Q: A glutamate sits right beside an arginine on a helix of the target, a bacterial four helix bundle protein, with loops nearby.

The target's sequence is MGARTYEDLEIWQRSHAFVLRMYAITANFPREELFGLSSQLRRAAVSIAANIAEGFVKRSKNEKLRFYNIAHGSLEECRYYLRLALDLKYADTTAETRELAEISRMFDAYQRAIAASRYKSLAGFAIGVASGCWLLASGFRW

The starting nanobody is QVQLVESGGGLVQAEGSLRLSCLVSGDVDDLVNIGWYRQAPGKQREFVARILVLDSIKYADSVRGRFTISKDNSKKTLYLQMGSLQPEDTAVYYCRLIHFRQYWGQGTQVTVSS

Modelled complex:
């Protein structure tokens, strides 16, 4: 019963919580943004968690990296939207921006582990946050 | 805490003029993302005019050329100068501020008689 699903991954769990937070925050944006910034931020946030889930089930290292790179790019898009929301005074997004920075560091560690991996599968990766917000690989080495 | 108080409403004849004020209390240094909305009886609240970041101004098409929005940051007051008023402008006028939250005033009644 190790990581049987993407829901066991800490990087997914924190990204999904971020998605839920984005829906809560954008509900308070001006109605004028319903099909503007609100829609764009929600789409980008969902893309983070969705691409982690898709990459989880890919069998090859290169395919996993492709989807995790898409997820990481969507994270950076969200970082810009949070900065924009702050600068437009729609919401104080300081805490959420800090959380994205932590998730971004988790992406960096996760992608480095995949790229350098001696493991056959990353489904069993233990997700831990230590000083510097890293992931522990719990797969097998060869 | 931020509060908005509108004033300046009243009864005015068609083609007349009226000036609304919205006093902003609280920790707000620059009045941006602030504007006017109105609600006629039985209708949805609609946008009238607003000042955005970098002091960009937008008007609803129905009031362009007749209404002028302005602000005085030192008095923490938003203004709406309404000219060429018509009976269709009759509504409760609300001040709205977006300052990390959405704030509304209680509204001020404007009634334009024919």
């Amino acid at each position: 019963m190790g990581a049987r699903t993407y829901e066991d991954l800490e990087i997914w769990q924190r990204s999904h919580a971020f998605v839920l937070r984005m829906y809560a925050i954008t509900a308070n944006f001006p109605r004028e943004e319903l099909f503007g910034l609100s829609s764009q931020l929600r789409r980008a946030a969902v893309s983070i968690a969705a691409n982690i889930a898709e990459g989880f089930v890919k069998r090859s290292k290169n395919e996993k990296l492709r989807f995790y790179n898409i997820a990481h790019g969507s994270l950076e898009e969200c970082r810009y939207y949070l900065r924009l929301a702050l600068d437009l005074k729609y919401a104080d997004t300081t805490a959420e921006t800090r959380e994205l920075a932590e998730i971004s560091r988790m992406f960096d560690a996760y992608q480095r582990a995949i790229a350098a991996s001696r493991y056959k599968s990353l489904a069993g990766f233990a997700i831990g946050v230590a000083s510097g917000c890293w992931l522990l690989a719990s797969g097998f080495r060869w | 805490q931020v509060q908005l108080v509108e004033s300046g409403g009243g009864l005015v004849q068609a083609e007349g003029s009226l000036r609304l004020s919205c006093l902003v209390s609280g920790d707000v240094d620059d009045l941006v993302n602030i504007g006017w909305y109105r609600q006629a009886p039985g209708k949805q609240r609609e946008f009238v005019a607003r000042i955005l970041v970098l002091d960009s101004i937008k008007y609803a098409d129905s009031v362009r050329g007749r209404f002028t929005i302005s602000k005085d940051n030192s008095k923490k007051t938003l203004y709406l100068q309404m000219g060429s008023l018509q009976p269709e402008d009759t509504a409760v006028y609300y001040c709205r501020l977006i300052h990390f939250r959405q704030y509304w005033g209680q509204g001020t009644q404007v009634t334009v008689s024919s």

How do they meet?

A: All structures and binding effects here are predicted by a model, and none is an experimental finding. Numbering each chain sequentially, the binder's Arg50 and Arg96 form salt bridges with that glutamate, target Glu32, and binder Tyr37 hydrogen-bonds to it. In the binder's CDR1, Asn33 hydrogen-bonds to the backbone of target Leu88. In CDR3, Ile98 rests on target Pro30, while Phe100 lies against target Leu86, Lys89, Ala91 and Asp92, making a backbone hydrogen bond with Lys89.

Q: What happens with F100R and R101F in CDR3?

A: The mutant underperforms in silico. Phe100's ring gives way to a flexible, charged chain, and the new ring lands at a position that had no steady contact. No reliable pose emerges, perhaps because that packing is lost.

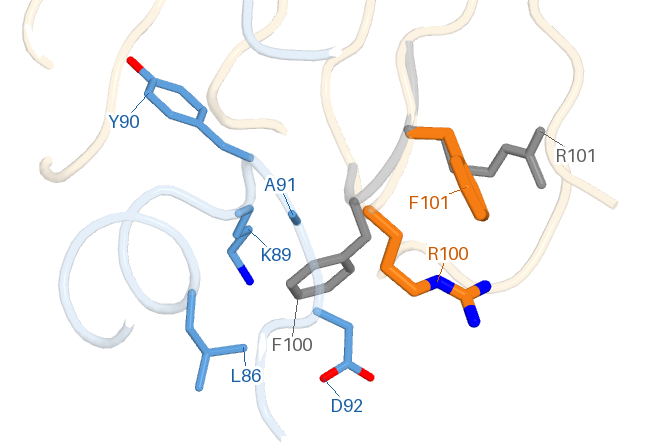
F100R and R101F overlaid on the starting pose near target Leu86 and Lys89, with old side chains gray, new ones orange and target residues blue. The close-ups each come from a single predicted structure, whose polar contacts are dashed; some don't hold up in repeat predictions, and the text doesn't count them.

Q: And I98L with Q102P, also in CDR3?

A: Predicted affinity is higher, making this the working design. Leu98 keeps target Pro30 and adds Tyr90, while Pro102 reaches target Asn28, where glutamine made no steady contact. Binder Asn33 also gains Tyr90, and Leu52 gains Pro30 and Glu32. The broader packing seems to outweigh losing the Tyr37 and Arg96 bonds to Glu32.

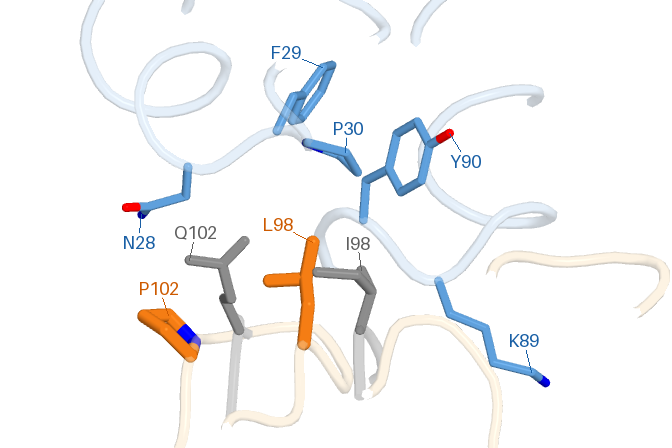
I98L and Q102P with target Asn28, Pro30 and Tyr90.

Q: How about N33R, L52F and P102A, one in each CDR?

A: Computed binding goes down sharply, and the placement becomes uncertain. The mutant replaces the hydrogen-bond partner of target Leu88, enlarges the residue against Pro30 and Glu32, and removes the proline at Asn28. Any of these could be responsible.

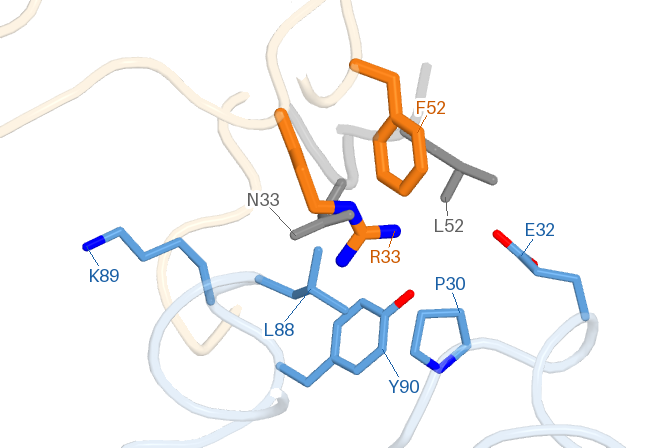
N33R and L52F with target Pro30, Glu32 and Leu88.

Q: What about three aromatics, N33F, R50Y and L52F?

A: They are predicted to weaken binding greatly, with no dependable pose. Phenylalanine cannot make Asn33's side-chain hydrogen bond, and tyrosine cannot keep CDR2 Arg50's salt bridge to target Glu32. The rings may also crowd the interface.

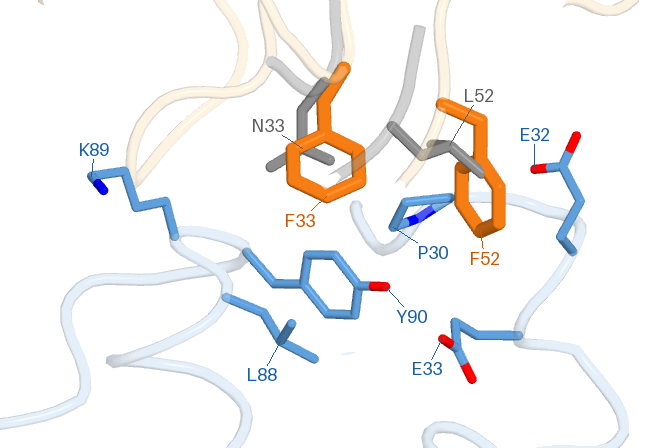
N33F and L52F with target Pro30, Glu32 and Leu88.

Q: Suppose we take D29S and V32T in CDR1, plus F100Y?

A: This mutant is superior by the score and becomes the working design. Binder position 29 makes no steady contact either way, and 32 loses a faint touch on target Lys89. Tyr100 keeps all of phenylalanine's contacts, so the contacts don't explain the gain.

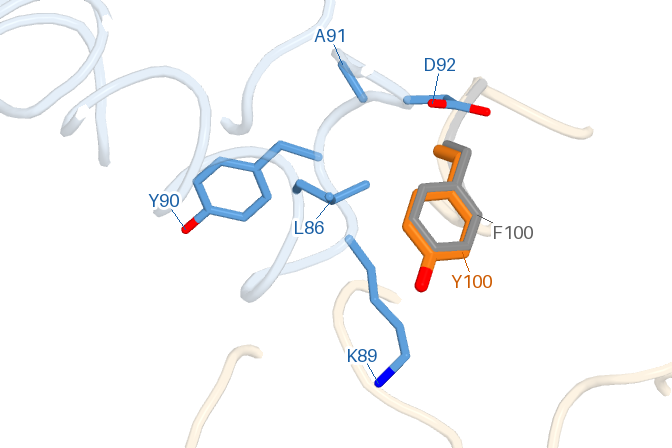
F100Y with target Leu86, Lys89, Ala91 and Asp92.

Q: What do L52F, K58G and Y100L do?

A: Predicted affinity is much lower. Phe52 keeps leucine's contacts, but glycine removes CDR2 Lys58's packing against target Glu32. Leu100 adds a backbone hydrogen bond to target Asp92 yet no longer reaches Leu86. The lost packing at either place may matter.

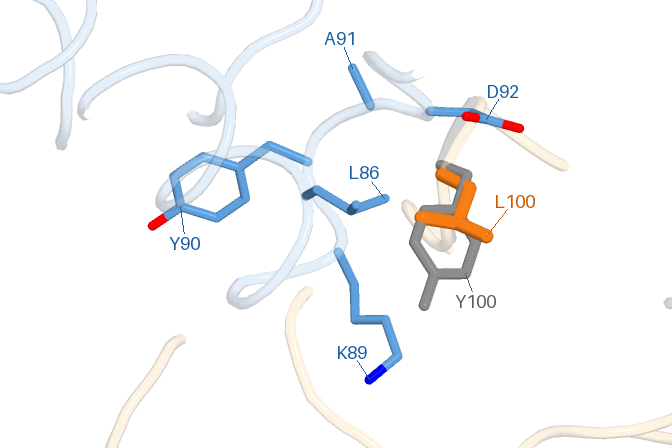
Y100L with target Leu86, Lys89 and Asp92.

Q: And N33Y with R101I?

A: The pair underperforms badly in silico and yields no trustworthy pose. Binder Arg101 only grazed target Tyr90, whereas Asn33 packed against it and bonded to Leu88. A bulky ring at 33 is therefore the likelier problem.

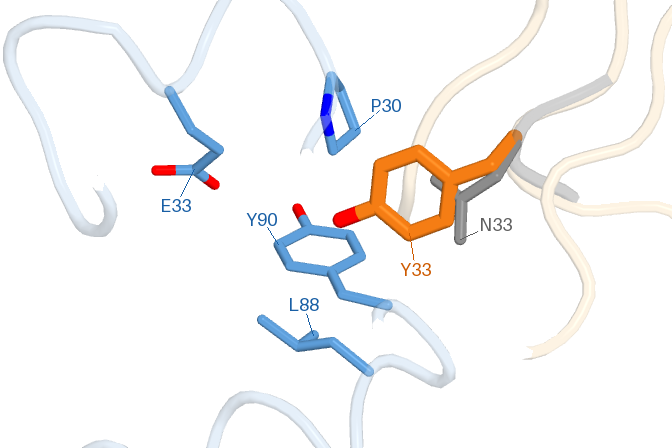
N33Y overlaid on the working design's pose near target Leu88 and Tyr90.

Q: How do N33K, L52I and V53M fare?

A: Computed binding drops steeply, without a settled pose. In CDR2, isoleucine changes the shape facing target Pro30 and Glu32, and methionine lengthens a residue that only brushed Leu88. Lysine, like arginine, may be too long to stand in for Asn33.

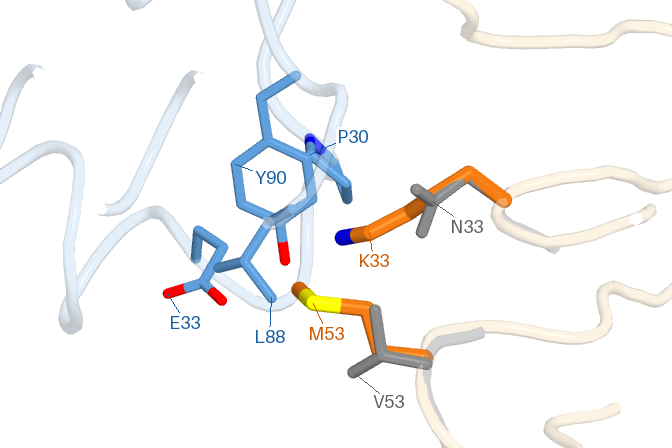
N33K and V53M overlaid on the working design's pose near target Leu88 and Tyr90.

Q: What about R50N and L52T in CDR2?

A: The mutant is far inferior by the score, and the model cannot place it with confidence. Asparagine gives up the salt bridge to target Glu32, and threonine offers less greasy surface to Pro30, apparently with nothing to compensate.

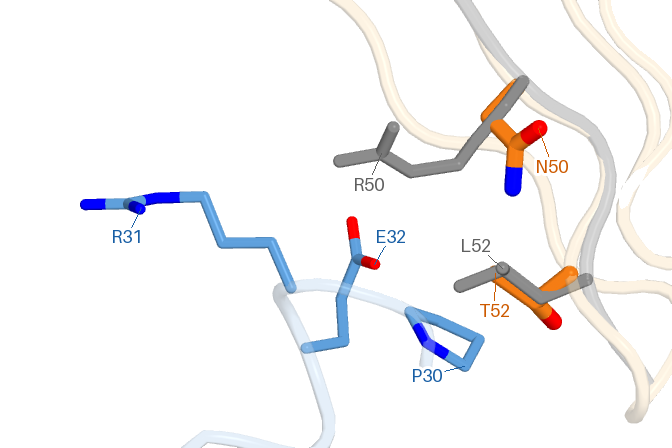
R50N and L52T overlaid on the working design's pose near target Pro30, Arg31 and Glu32.

Q: And L52F, R96K and Y100S?

A: Predicted affinity is far lower, with no clear pose. Binder Arg96 had only a light touch on target Asn28, and Phe52 has kept its contacts in another mutant. That casts suspicion on Ser100, probably too small to span target Leu86 to Asp92.

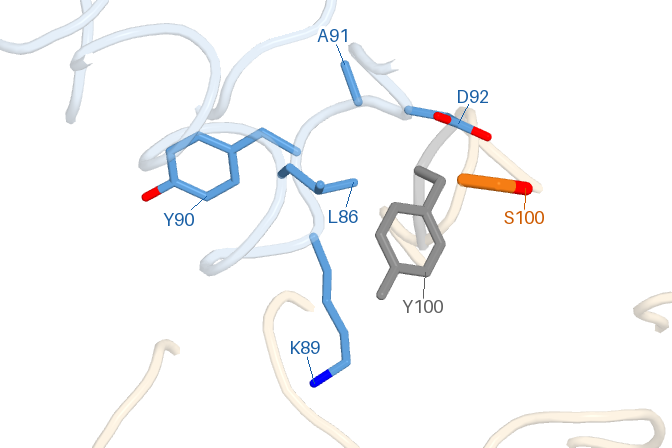
Y100S overlaid on the working design's pose near target Leu86, Lys89 and Asp92.

Q: What comes of L52R, L98W and P102L?

A: Together they are predicted to weaken binding severely, and no convincing pose remains. Both leucines packed against target Pro30, which may accommodate neither a charged arginine nor a large indole. The rigid proline beside target Asn28 goes too.

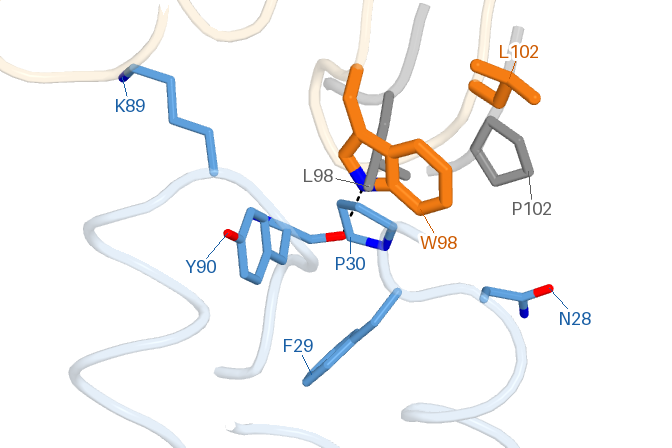
L98W and P102L with target Asn28, Pro30 and Tyr90.

Q: How about S56T, L98I and Y100F?

A: Computed binding goes down. CDR2 position 56 has no steady contact before or after. The other two mutations restore starting residues and keep the same packing partners, with Phe100 even adding a backbone hydrogen bond to target Asp92. The contacts leave the decline unexplained.

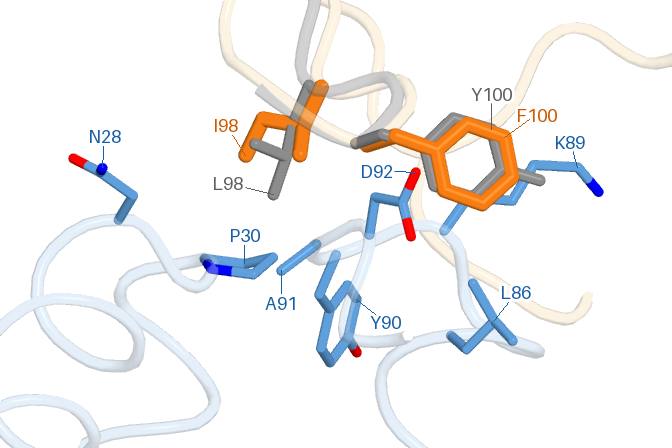
Y100F and L98I with target Pro30, Leu86, Lys89 and Tyr90.

Q: And N33R, Y100W and P102A?

A: This mutant underperforms by a wide margin in silico, and its pose is unresolved. It disturbs the contacts with target Leu88, the Lys89 loop and Asn28 at once. Tryptophan may be oversized, but N33R and P102A also lost the pose without it.

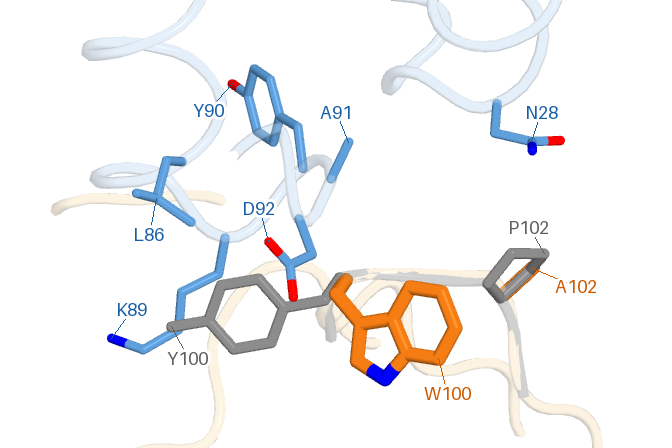
Y100W and P102A overlaid on the working design's pose near target Asn28, Leu86 and Lys89.

Q: What if R50N and L52T come with K58D?

A: The mutant outperforms the working design in silico and replaces it. Asn50 only skims target Glu32, and Thr52 keeps Glu32 but loses Pro30. Asp58, though close to Glu32's like charge, forms a salt bridge with target Arg31. Binder Phe47 also packs against Arg31, and Arg96 hydrogen-bonds to the backbone of target Asn28. Since R50N and L52T alone fared much worse, K58D makes the difference in this background, plausibly by engaging Arg31.

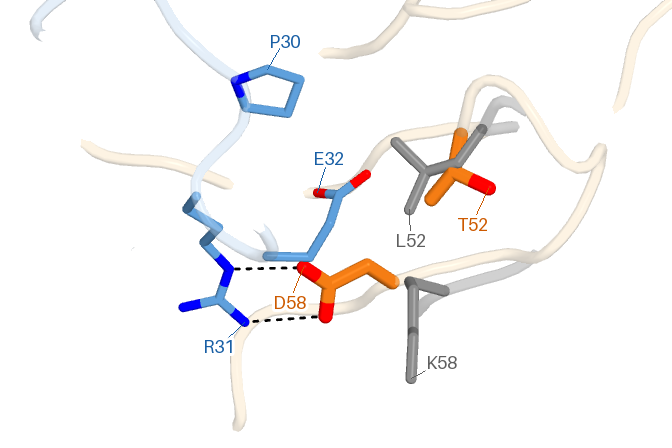
K58D and L52T with target Pro30, Arg31 and Glu32.

Q: What do D58Y and P102L do?

A: They leave the design far inferior by the score. Leu102 still meets target Asn28, while Tyr58 trades the Arg31 salt bridge for packing on Glu32. Losing that charge pair is the likelier cause.

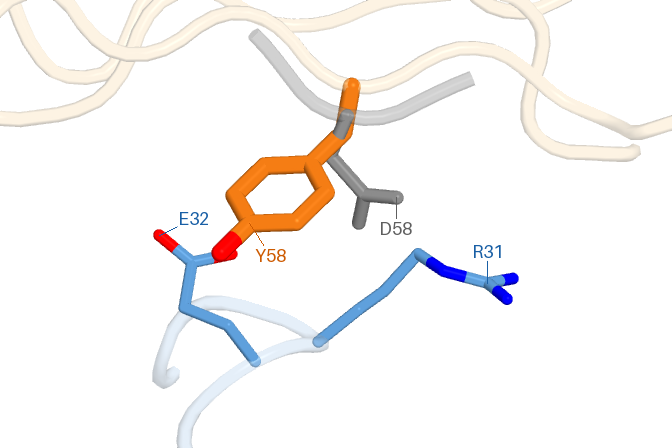
D58Y with target Arg31 and Glu32.

Q: And T52S, D58S and L98F?

A: Predicted affinity is much lower, and the pose is no longer reliable. The serines trim the residue against target Glu32 and remove the charge paired with Arg31. Phenylalanine may crowd leucine's place among target Asn28, Pro30 and Tyr90.

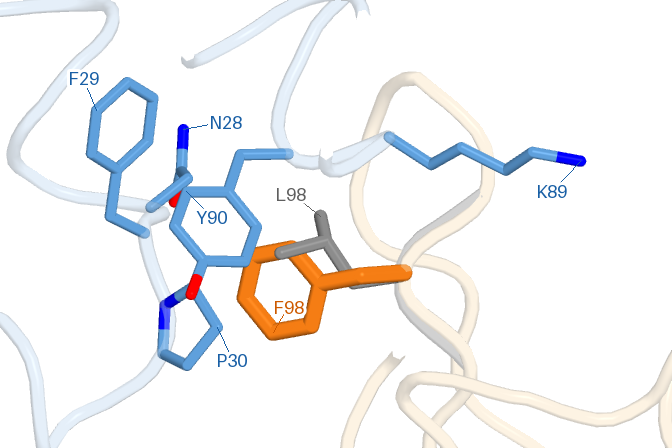
L98F with target Asn28, Pro30 and Tyr90.

Q: Which design comes out best?

A: The one carrying D29S, V32T, R50N, L52T, K58D, I98L, F100Y and Q102P. It far outperforms the start in silico, with a moderately confident interface.

Its sequence is QVQLVESGGGLVQAEGSLRLSCLVSGDVSDLTNIGWYRQAPGKQREFVANITVLDSIDYADSVRGRFTISKDNSKKTLYLQMGSLQPEDTAVYYCRLLHYRPYWGQGTQVTVSS

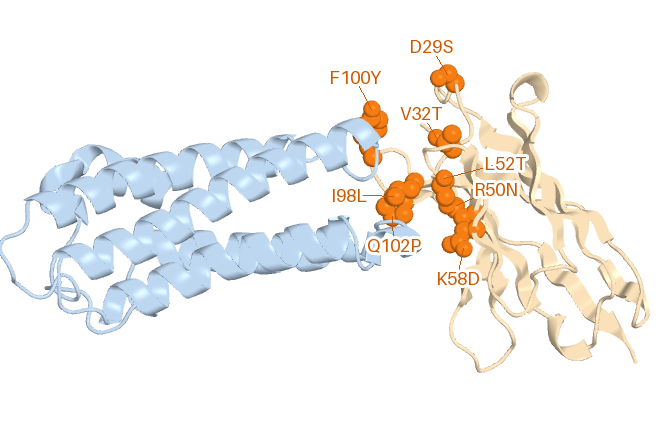
The final complex, with the target pale blue, the binder pale orange and side chains that differ from the start as orange spheres.

Q: What does this target want from a binder?

A: The predictions favor a tyrosine at binder position 100, lying along target Leu86, Lys89, Ala91 and Asp92 and bonding backbone to backbone. They favor leucine at 98 against target Asn28, Pro30 and Tyr90, proline at 102 beside Asn28, and a compact asparagine at 33 for the backbone of Leu88. At 58 they favor aspartate facing target Arg31, together with Asn50 and Thr52; salt bridges to Glu32 appear dispensable once Arg31 is engaged.

They disfavor long or aromatic residues at 33, aromatics at 52 or 98, anything but tyrosine or phenylalanine among those tried at 100, and shrinking 50 and 52 without Asp58. These mutations came in groups, so most single-position preferences remain inferences.